Designing a nanobody against DndE

A glutamate on a loop of the DNA sulfur modification protein DndE stood out at the site studied here, with several residues of a 115-residue nanobody gathered around it. All structures and outcomes below were computed, so each change in binding is a prediction and none is a measurement.

Target sequence: MHLNKIKLTKDASDRLKQLKARTGLTPNILSRIGFCMSLSDPAIPDPGEYPEEDREFNRYTLLGEWDALYVAMLRQRMLNDELPDDAVEVDYFRAHLNRGVIALSRQVKSIADLASLAIT

Starting nanobody: QVQLVESGGGLVQAGGSLRLSCAASGFTVSSASSAWYRQAPGKEREWVAAIYRNTGRTKYADSVKGRFTISRDNAKNTVYLQMNSLKPEDTAVYYCYVLYRRDYWGQGTQVTVSA

Co-folded model of the target and the binder:
């Protein structure tokens, strides 16, 4: 997978800043949590809704030692969604990342809300 | 060019049934995954049901499982949503969604369920 840099929308970037302020967690950790939330959403995300506008992640720093796990989870989700043969992995990684950050921002107003997500 | 035209919406009493149609042009429905979404006033658009292109496997939101059925008719190039046991909370604009190389959306059809 050719995935060195990933850019967020302006909206997702702004929400990530707010999440950091609310929780004290790093953008990398928050983005990983959001990504997993998006993978649990049965709707297929539309990469066209998430233009490359603002915050950029380096893949190495975003995923760190967990890179292989996140790529495997994405690939399994893409198979389960029966995506078109020409589907591009980086586009769907970006789509799940953005959708996940937005969803996390809506559900989490403080670090205590993160504990509630883990229980449910 | 891909076009999606929804029809079959209307006013129906609670407990009633409606069948929504999504007539497709510019591609064959069997080569694409299709879904229905809905949006109630003041709410975000929510996913309702999907039918997958290769397997024809279907999935449903918990709120409609057992009451709604998604299907496709390749001869008519149309995707359907059969809605039974309708409830007032099913009131929304229903949108056809198709994933064929990229995402396509219909204009929507209004469904209103009266008590």

Residues are numbered sequentially along each chain, without an antibody numbering scheme. In the starting model, the binder's CDR2 loop met the target's Glu82 and its neighbors from Asn80 to Asp85. CDR3 lay against the target's Ile44, Asp46 and Pro84, and the framework reached Pro42, Ala43 and Arg106. Every replacement was made in the binder, on the running best.

Round 1. The first replacement was asparagine 54 to lysine, in CDR2, where the backbone formed a hydrogen bond with the target's Glu82. Our model estimated that it boosted binding, and the variant became the running best. Lys54 kept that bond, and the binder's Arg53 gained a backbone bond to Glu82, while its Tyr37 lost contact with the target's Ala43. A positive charge may have suited this acidic loop, although the lysine formed no salt bridge.

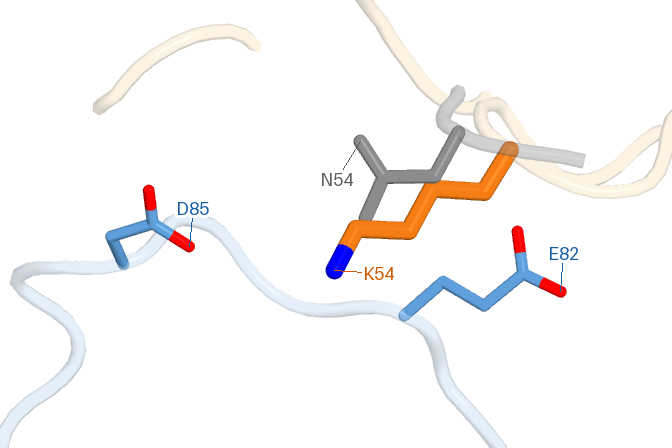
Asparagine 54 to lysine near the target's Glu82 and Asp85, with the old side chain gray, the new one orange and target residues blue. Throughout, dashed lines are the polar contacts of just the one model drawn; only those that persist from model to model count as bonds in the text.

Round 2. Serine 33 to asparagine altered a CDR1 residue that only grazed the target's Asp81 and Glu82. The complex was predicted to form about as readily, so serine stayed. Asn33 rested against the target's Ile44 and hydrogen-bonded to the backbone of Asp81 and Glu82. The cost of stripping water from its amide may have offset these new contacts.

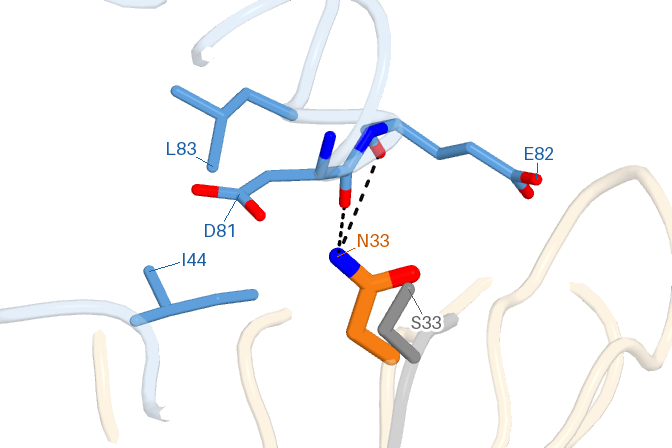
Serine 33 to asparagine, with the target's Ile44, Asp81, Glu82 and Leu83.

Round 3. Lysine 54 to glutamate reversed the charge of a residue bonded through its backbone to the target's Glu82. Scoring placed the variant far below the running best. No reliable bound arrangement emerged, plausibly because the target's Glu82 and Asp85 repelled the new carboxylate.

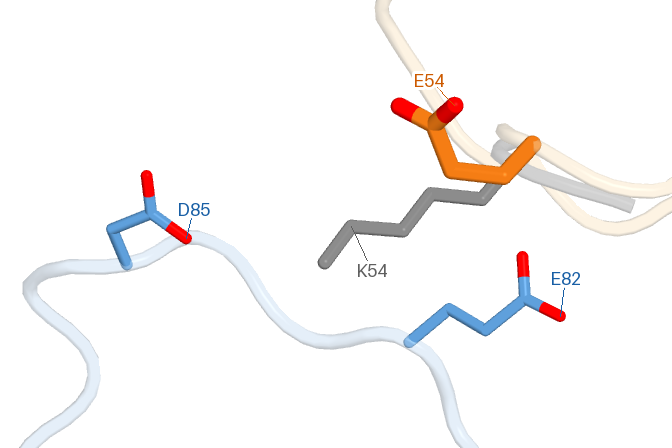
Lysine 54 to glutamate, laid onto the earlier pose beside the target's Glu82 and Asp85.

Round 4. Threonine 55 to lysine changed a CDR2 residue that pressed against the target's Glu82 and hydrogen-bonded to it through both backbone and side chain. The variant showed a large loss in predicted affinity and was set aside. Its position on the target was uncertain. Despite its complementary charge, the long lysine probably could not reproduce the close bond of a short hydroxyl side chain.

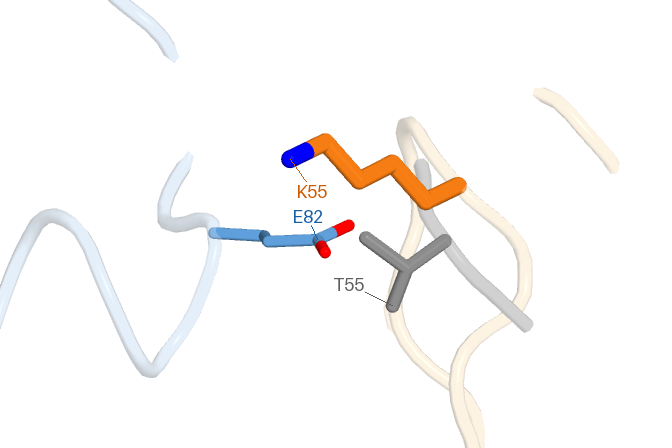
Threonine 55 to lysine, with the target's Glu82.

Round 5. Tyrosine 52 to asparagine removed a CDR2 ring that lay against the target's Asp81 and Glu82. Our model estimated that this greatly diminished binding, and tyrosine was retained. The variant could not be placed with confidence. A small amide presumably covered too little of the surface that the ring had occupied.

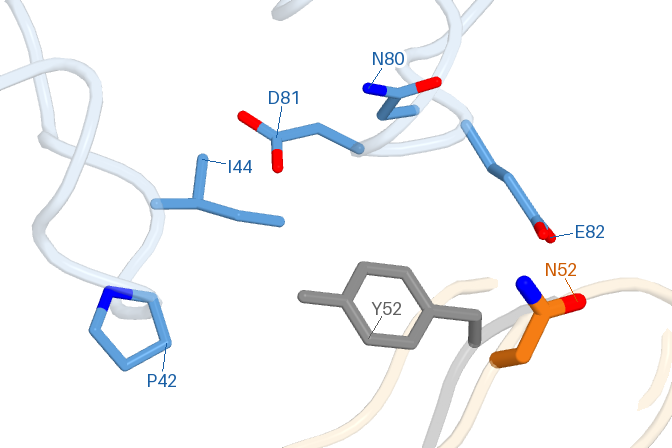
Tyrosine 52 to asparagine, laid onto the earlier pose near the target's Ile44, Asp81 and Glu82.

Round 6. Tyrosine 52 to serine offered a hydroxyl without the ring that touched the target's Asp81 and Glu82. The complex was expected to form far less readily, and the running best stood. Again the docking was uncertain, suggesting that a hydroxyl on so short a side chain could not substitute for broad aromatic contact.

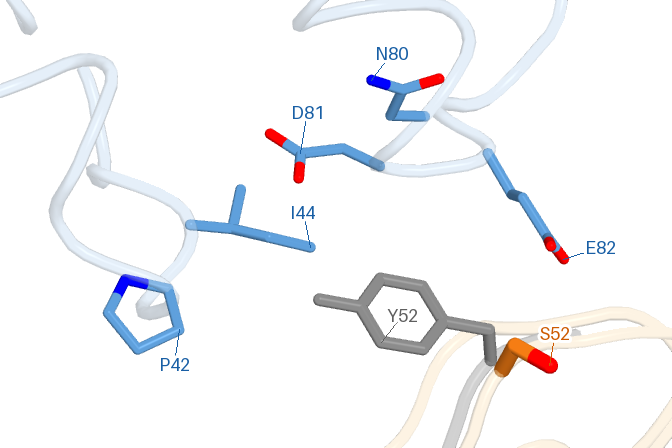
Tyrosine 52 to serine, laid onto the earlier pose near the target's Ile44, Asp81 and Glu82.

Round 7. Arginine 53 to glutamate changed a CDR2 residue with several partners on the target: a salt bridge to Asp85, hydrogen bonds to the backbone of Glu82 and Leu83, and a bond from its own backbone to Glu82. The variant scored far below the running best and had no dependable pose. Glutamate cannot donate side-chain hydrogen bonds to backbone carbonyls, and it probably also faced repulsion from Asp85.

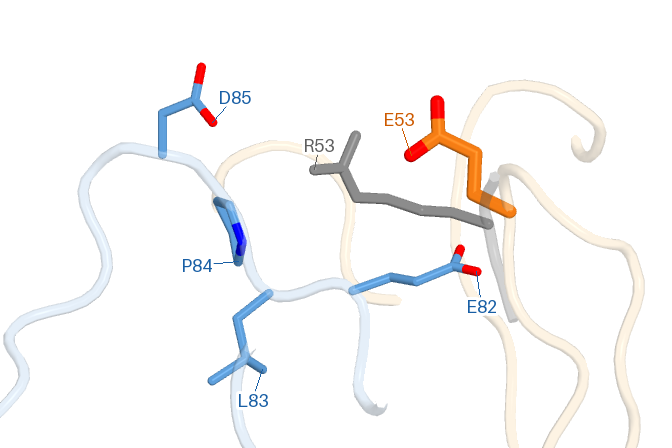
Arginine 53 to glutamate, with the target's Glu82, Leu83, Pro84 and Asp85.

Round 8. Threonine 55 to isoleucine kept a branched side chain but removed the hydroxyl bonded to the target's Glu82. The computed result was a large loss in affinity, so threonine remained. The model found no convincing placement. Together with the lysine result, this suggested that the position needed small size, a hydroxyl, or both.

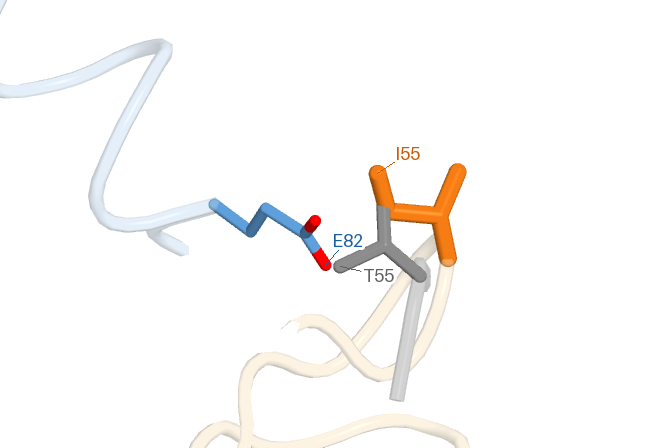
Threonine 55 to isoleucine, with the target's Glu82.

Round 9. Serine 33 to glycine deleted a side chain in faint contact with the target's Asp81 and Glu82. Our model estimated that it diminished binding, and it was not kept. The bound arrangement became uncertain, which so light a contact hardly explained. Since asparagine had been tolerated, glycine may have made CDR1 too flexible.

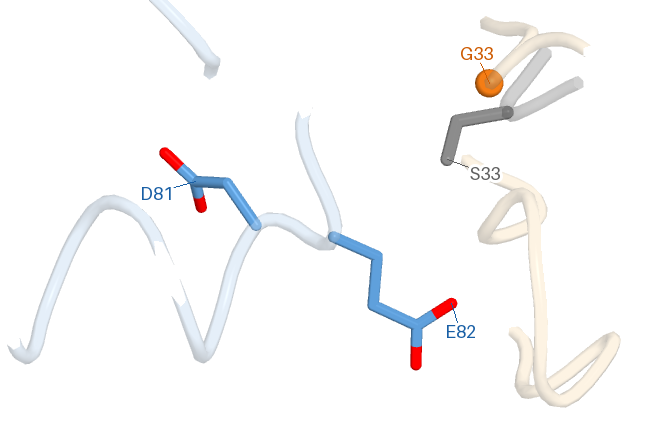
Serine 33 to glycine, with the target's Asp81 and Glu82.

Round 10. Leucine 99 to glutamine altered a CDR3 residue nestled against the target's Ile44, Leu83 and Pro84. The complex was predicted to form less readily, so leucine stayed. Gln99 still touched Leu83 and Pro84 and gained a hydrogen bond to the target's Tyr92, but lost Ile44. A polar amide was probably a poor match for this nonpolar patch.

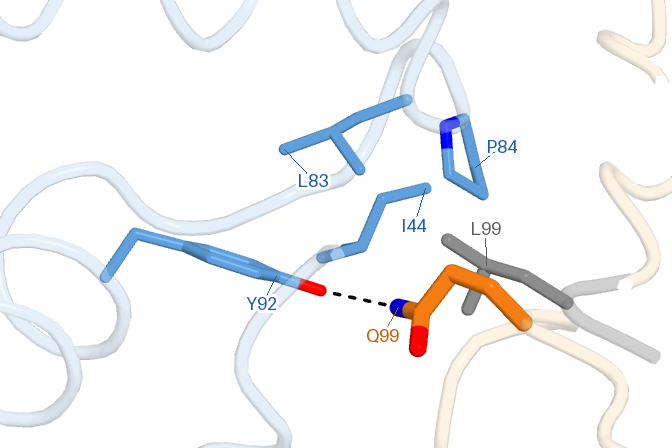
Leucine 99 to glutamine, with the target's Ile44, Leu83, Pro84 and Tyr92.

Round 11. Tyrosine 52 to histidine put a smaller ring where tyrosine met the target's Asp81 and Glu82. Scoring placed it far below the running best, with no trustworthy pose. Aromatic character alone was apparently insufficient. Histidine, asparagine and serine all lack tyrosine's reach and breadth, which may explain their shared outcome.

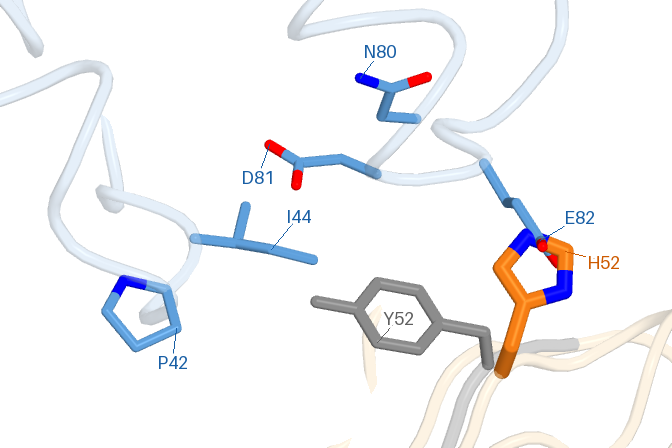
Tyrosine 52 to histidine, laid onto the earlier pose near the target's Ile44, Asp81 and Glu82.

Round 12. Tyrosine 97 to histidine changed a residue at the base of CDR3 that made no persistent contact with the target. The variant showed a large gain in predicted affinity and became the running best, carrying Lys54 and His97. The histidine had no stable target partner either, so the contacts did not explain the gain. An effect on the shape of CDR3 was one possibility.

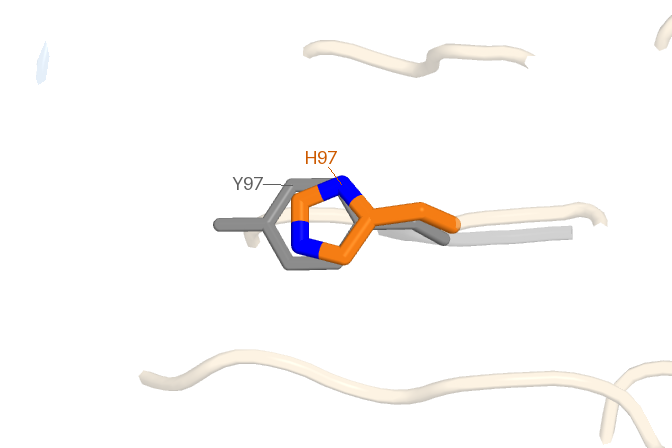
Tyrosine 97 to histidine, with no target residue close enough to be drawn.

Round 13. Threonine 55 to histidine exchanged the hydroxyl bonded to the target's Glu82 for a polar ring. Our model estimated that it diminished binding, and it was dropped. His55 merely brushed Glu82 and lost both hydrogen bonds, although the binder's Arg53 and Lys54 now leaned against that glutamate. Like lysine and isoleucine, histidine seemed unable to match threonine's compact bonding geometry.

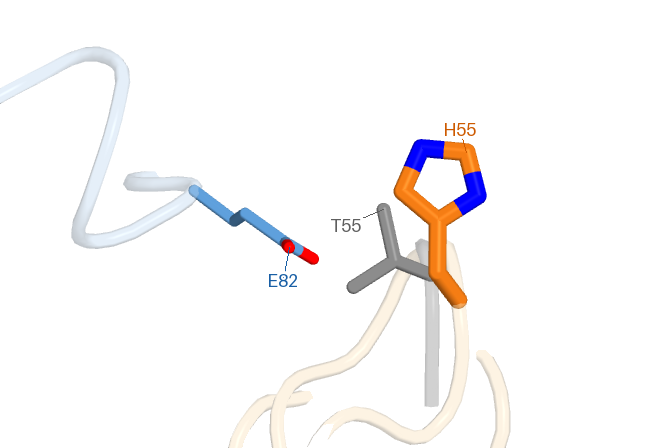
Threonine 55 to histidine, with the target's Glu82.

Round 14. Leucine 99 to valine shortened a side chain that touched the target's Ile44 and Pro84. The complex was expected to form about as readily, and leucine was retained. Val99 kept only Pro84. Elsewhere, the binder's Ser33 bonded to the backbone of the target's Asp81, its Trp105 bonded to Asp46, and its Arg53 settled against Glu82. Glutamine had also lost Ile44 but fared worse, so nonpolar character may have mattered more than length.

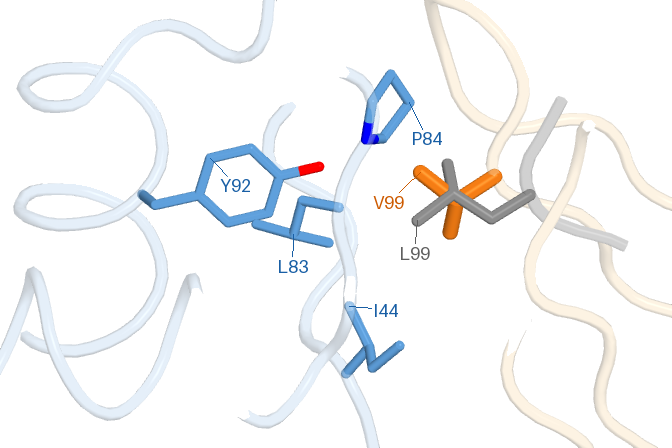
Leucine 99 to valine, with the target's Ile44, Leu83, Pro84 and Tyr92.

Round 15. Aspartate 103 to glycine removed a CDR3 carboxylate that sat against the like-charged Asp46 of the target. Scoring placed the variant above the running best, and it was carried forward. Gly103 scarcely reached Asp46, while the binder's His97 now touched and hydrogen-bonded to it. The binder's Arg53 gained contact with the target's Pro84 but lost its salt bridge to Asp85, and Leu99 left Ile44 and Pro84. Relief of repulsion, with room for the histidine, probably outweighed those losses.

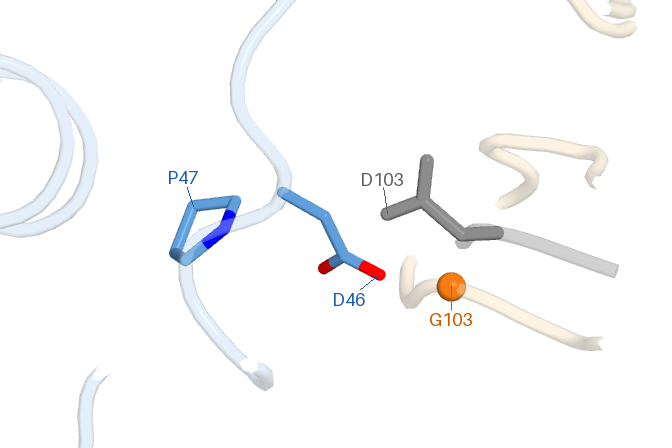
Aspartate 103 to glycine, with the target's Asp46 and Pro47.

Round 16. Lysine 54 to asparagine restored the original residue at a position whose backbone bonded to the target's Glu82. Predicted affinity was about unchanged, and lysine stayed. Asn54 made the same backbone bond. The earlier advantage of lysine therefore seemed to depend on the rest of the design, and a positive charge here was not essential.

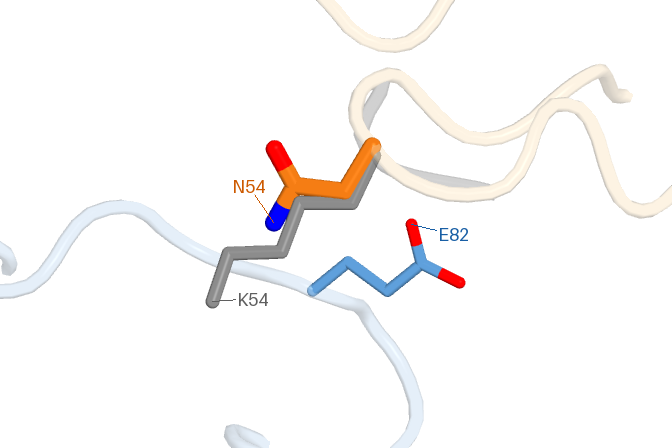
Lysine 54 to asparagine, with the target's Glu82.

The best design overall was that of round 15, combining asparagine 54 to lysine, tyrosine 97 to histidine and aspartate 103 to glycine. It was predicted to bind far better than the starting nanobody, with a confidently modelled interface.

Final nanobody: QVQLVESGGGLVQAGGSLRLSCAASGFTVSSASSAWYRQAPGKEREWVAAIYRKTGRTKYADSVKGRFTISRDNAKNTVYLQMNSLKPEDTAVYYCHVLYRRGYWGQGTQVTVSA

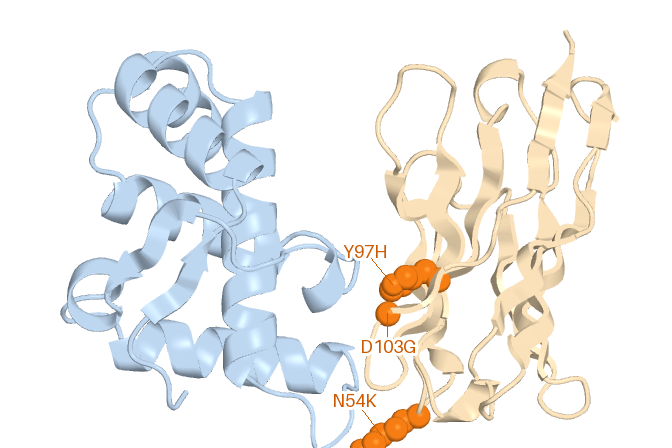
The whole final complex, with the target pale blue, the binder pale orange and the side chains that differ from the start shown as orange spheres.

The predictions favored a binder whose CDR2 closely gripped the target's loop around Glu82. That meant tyrosine's large ring at binder position 52, arginine at 53 to bond with the target's backbone, and the compact hydroxyl of threonine at 55. Position 54 worked through its backbone and accepted lysine or asparagine. Near the target's Asp46, the predictions favored histidine at 97 and glycine in place of the acid at 103. Position 99, finally resting on the target's Asp46 and Tyr92, had preferred a nonpolar side chain, and position 33 accepted serine or asparagine.

Four unvaried binder residues completed the modelled interface: Arg57 formed a salt bridge with the target's Glu82, Glu44 formed one with Arg106, Trp47 covered Pro42 and Ala43, and Trp105 bonded to Glu49. The predictions argued against acidic side chains at binder positions 53, 54 and 103, smaller ones at 52, bulkier ones at 55, glycine at 33 and a polar amide at 99.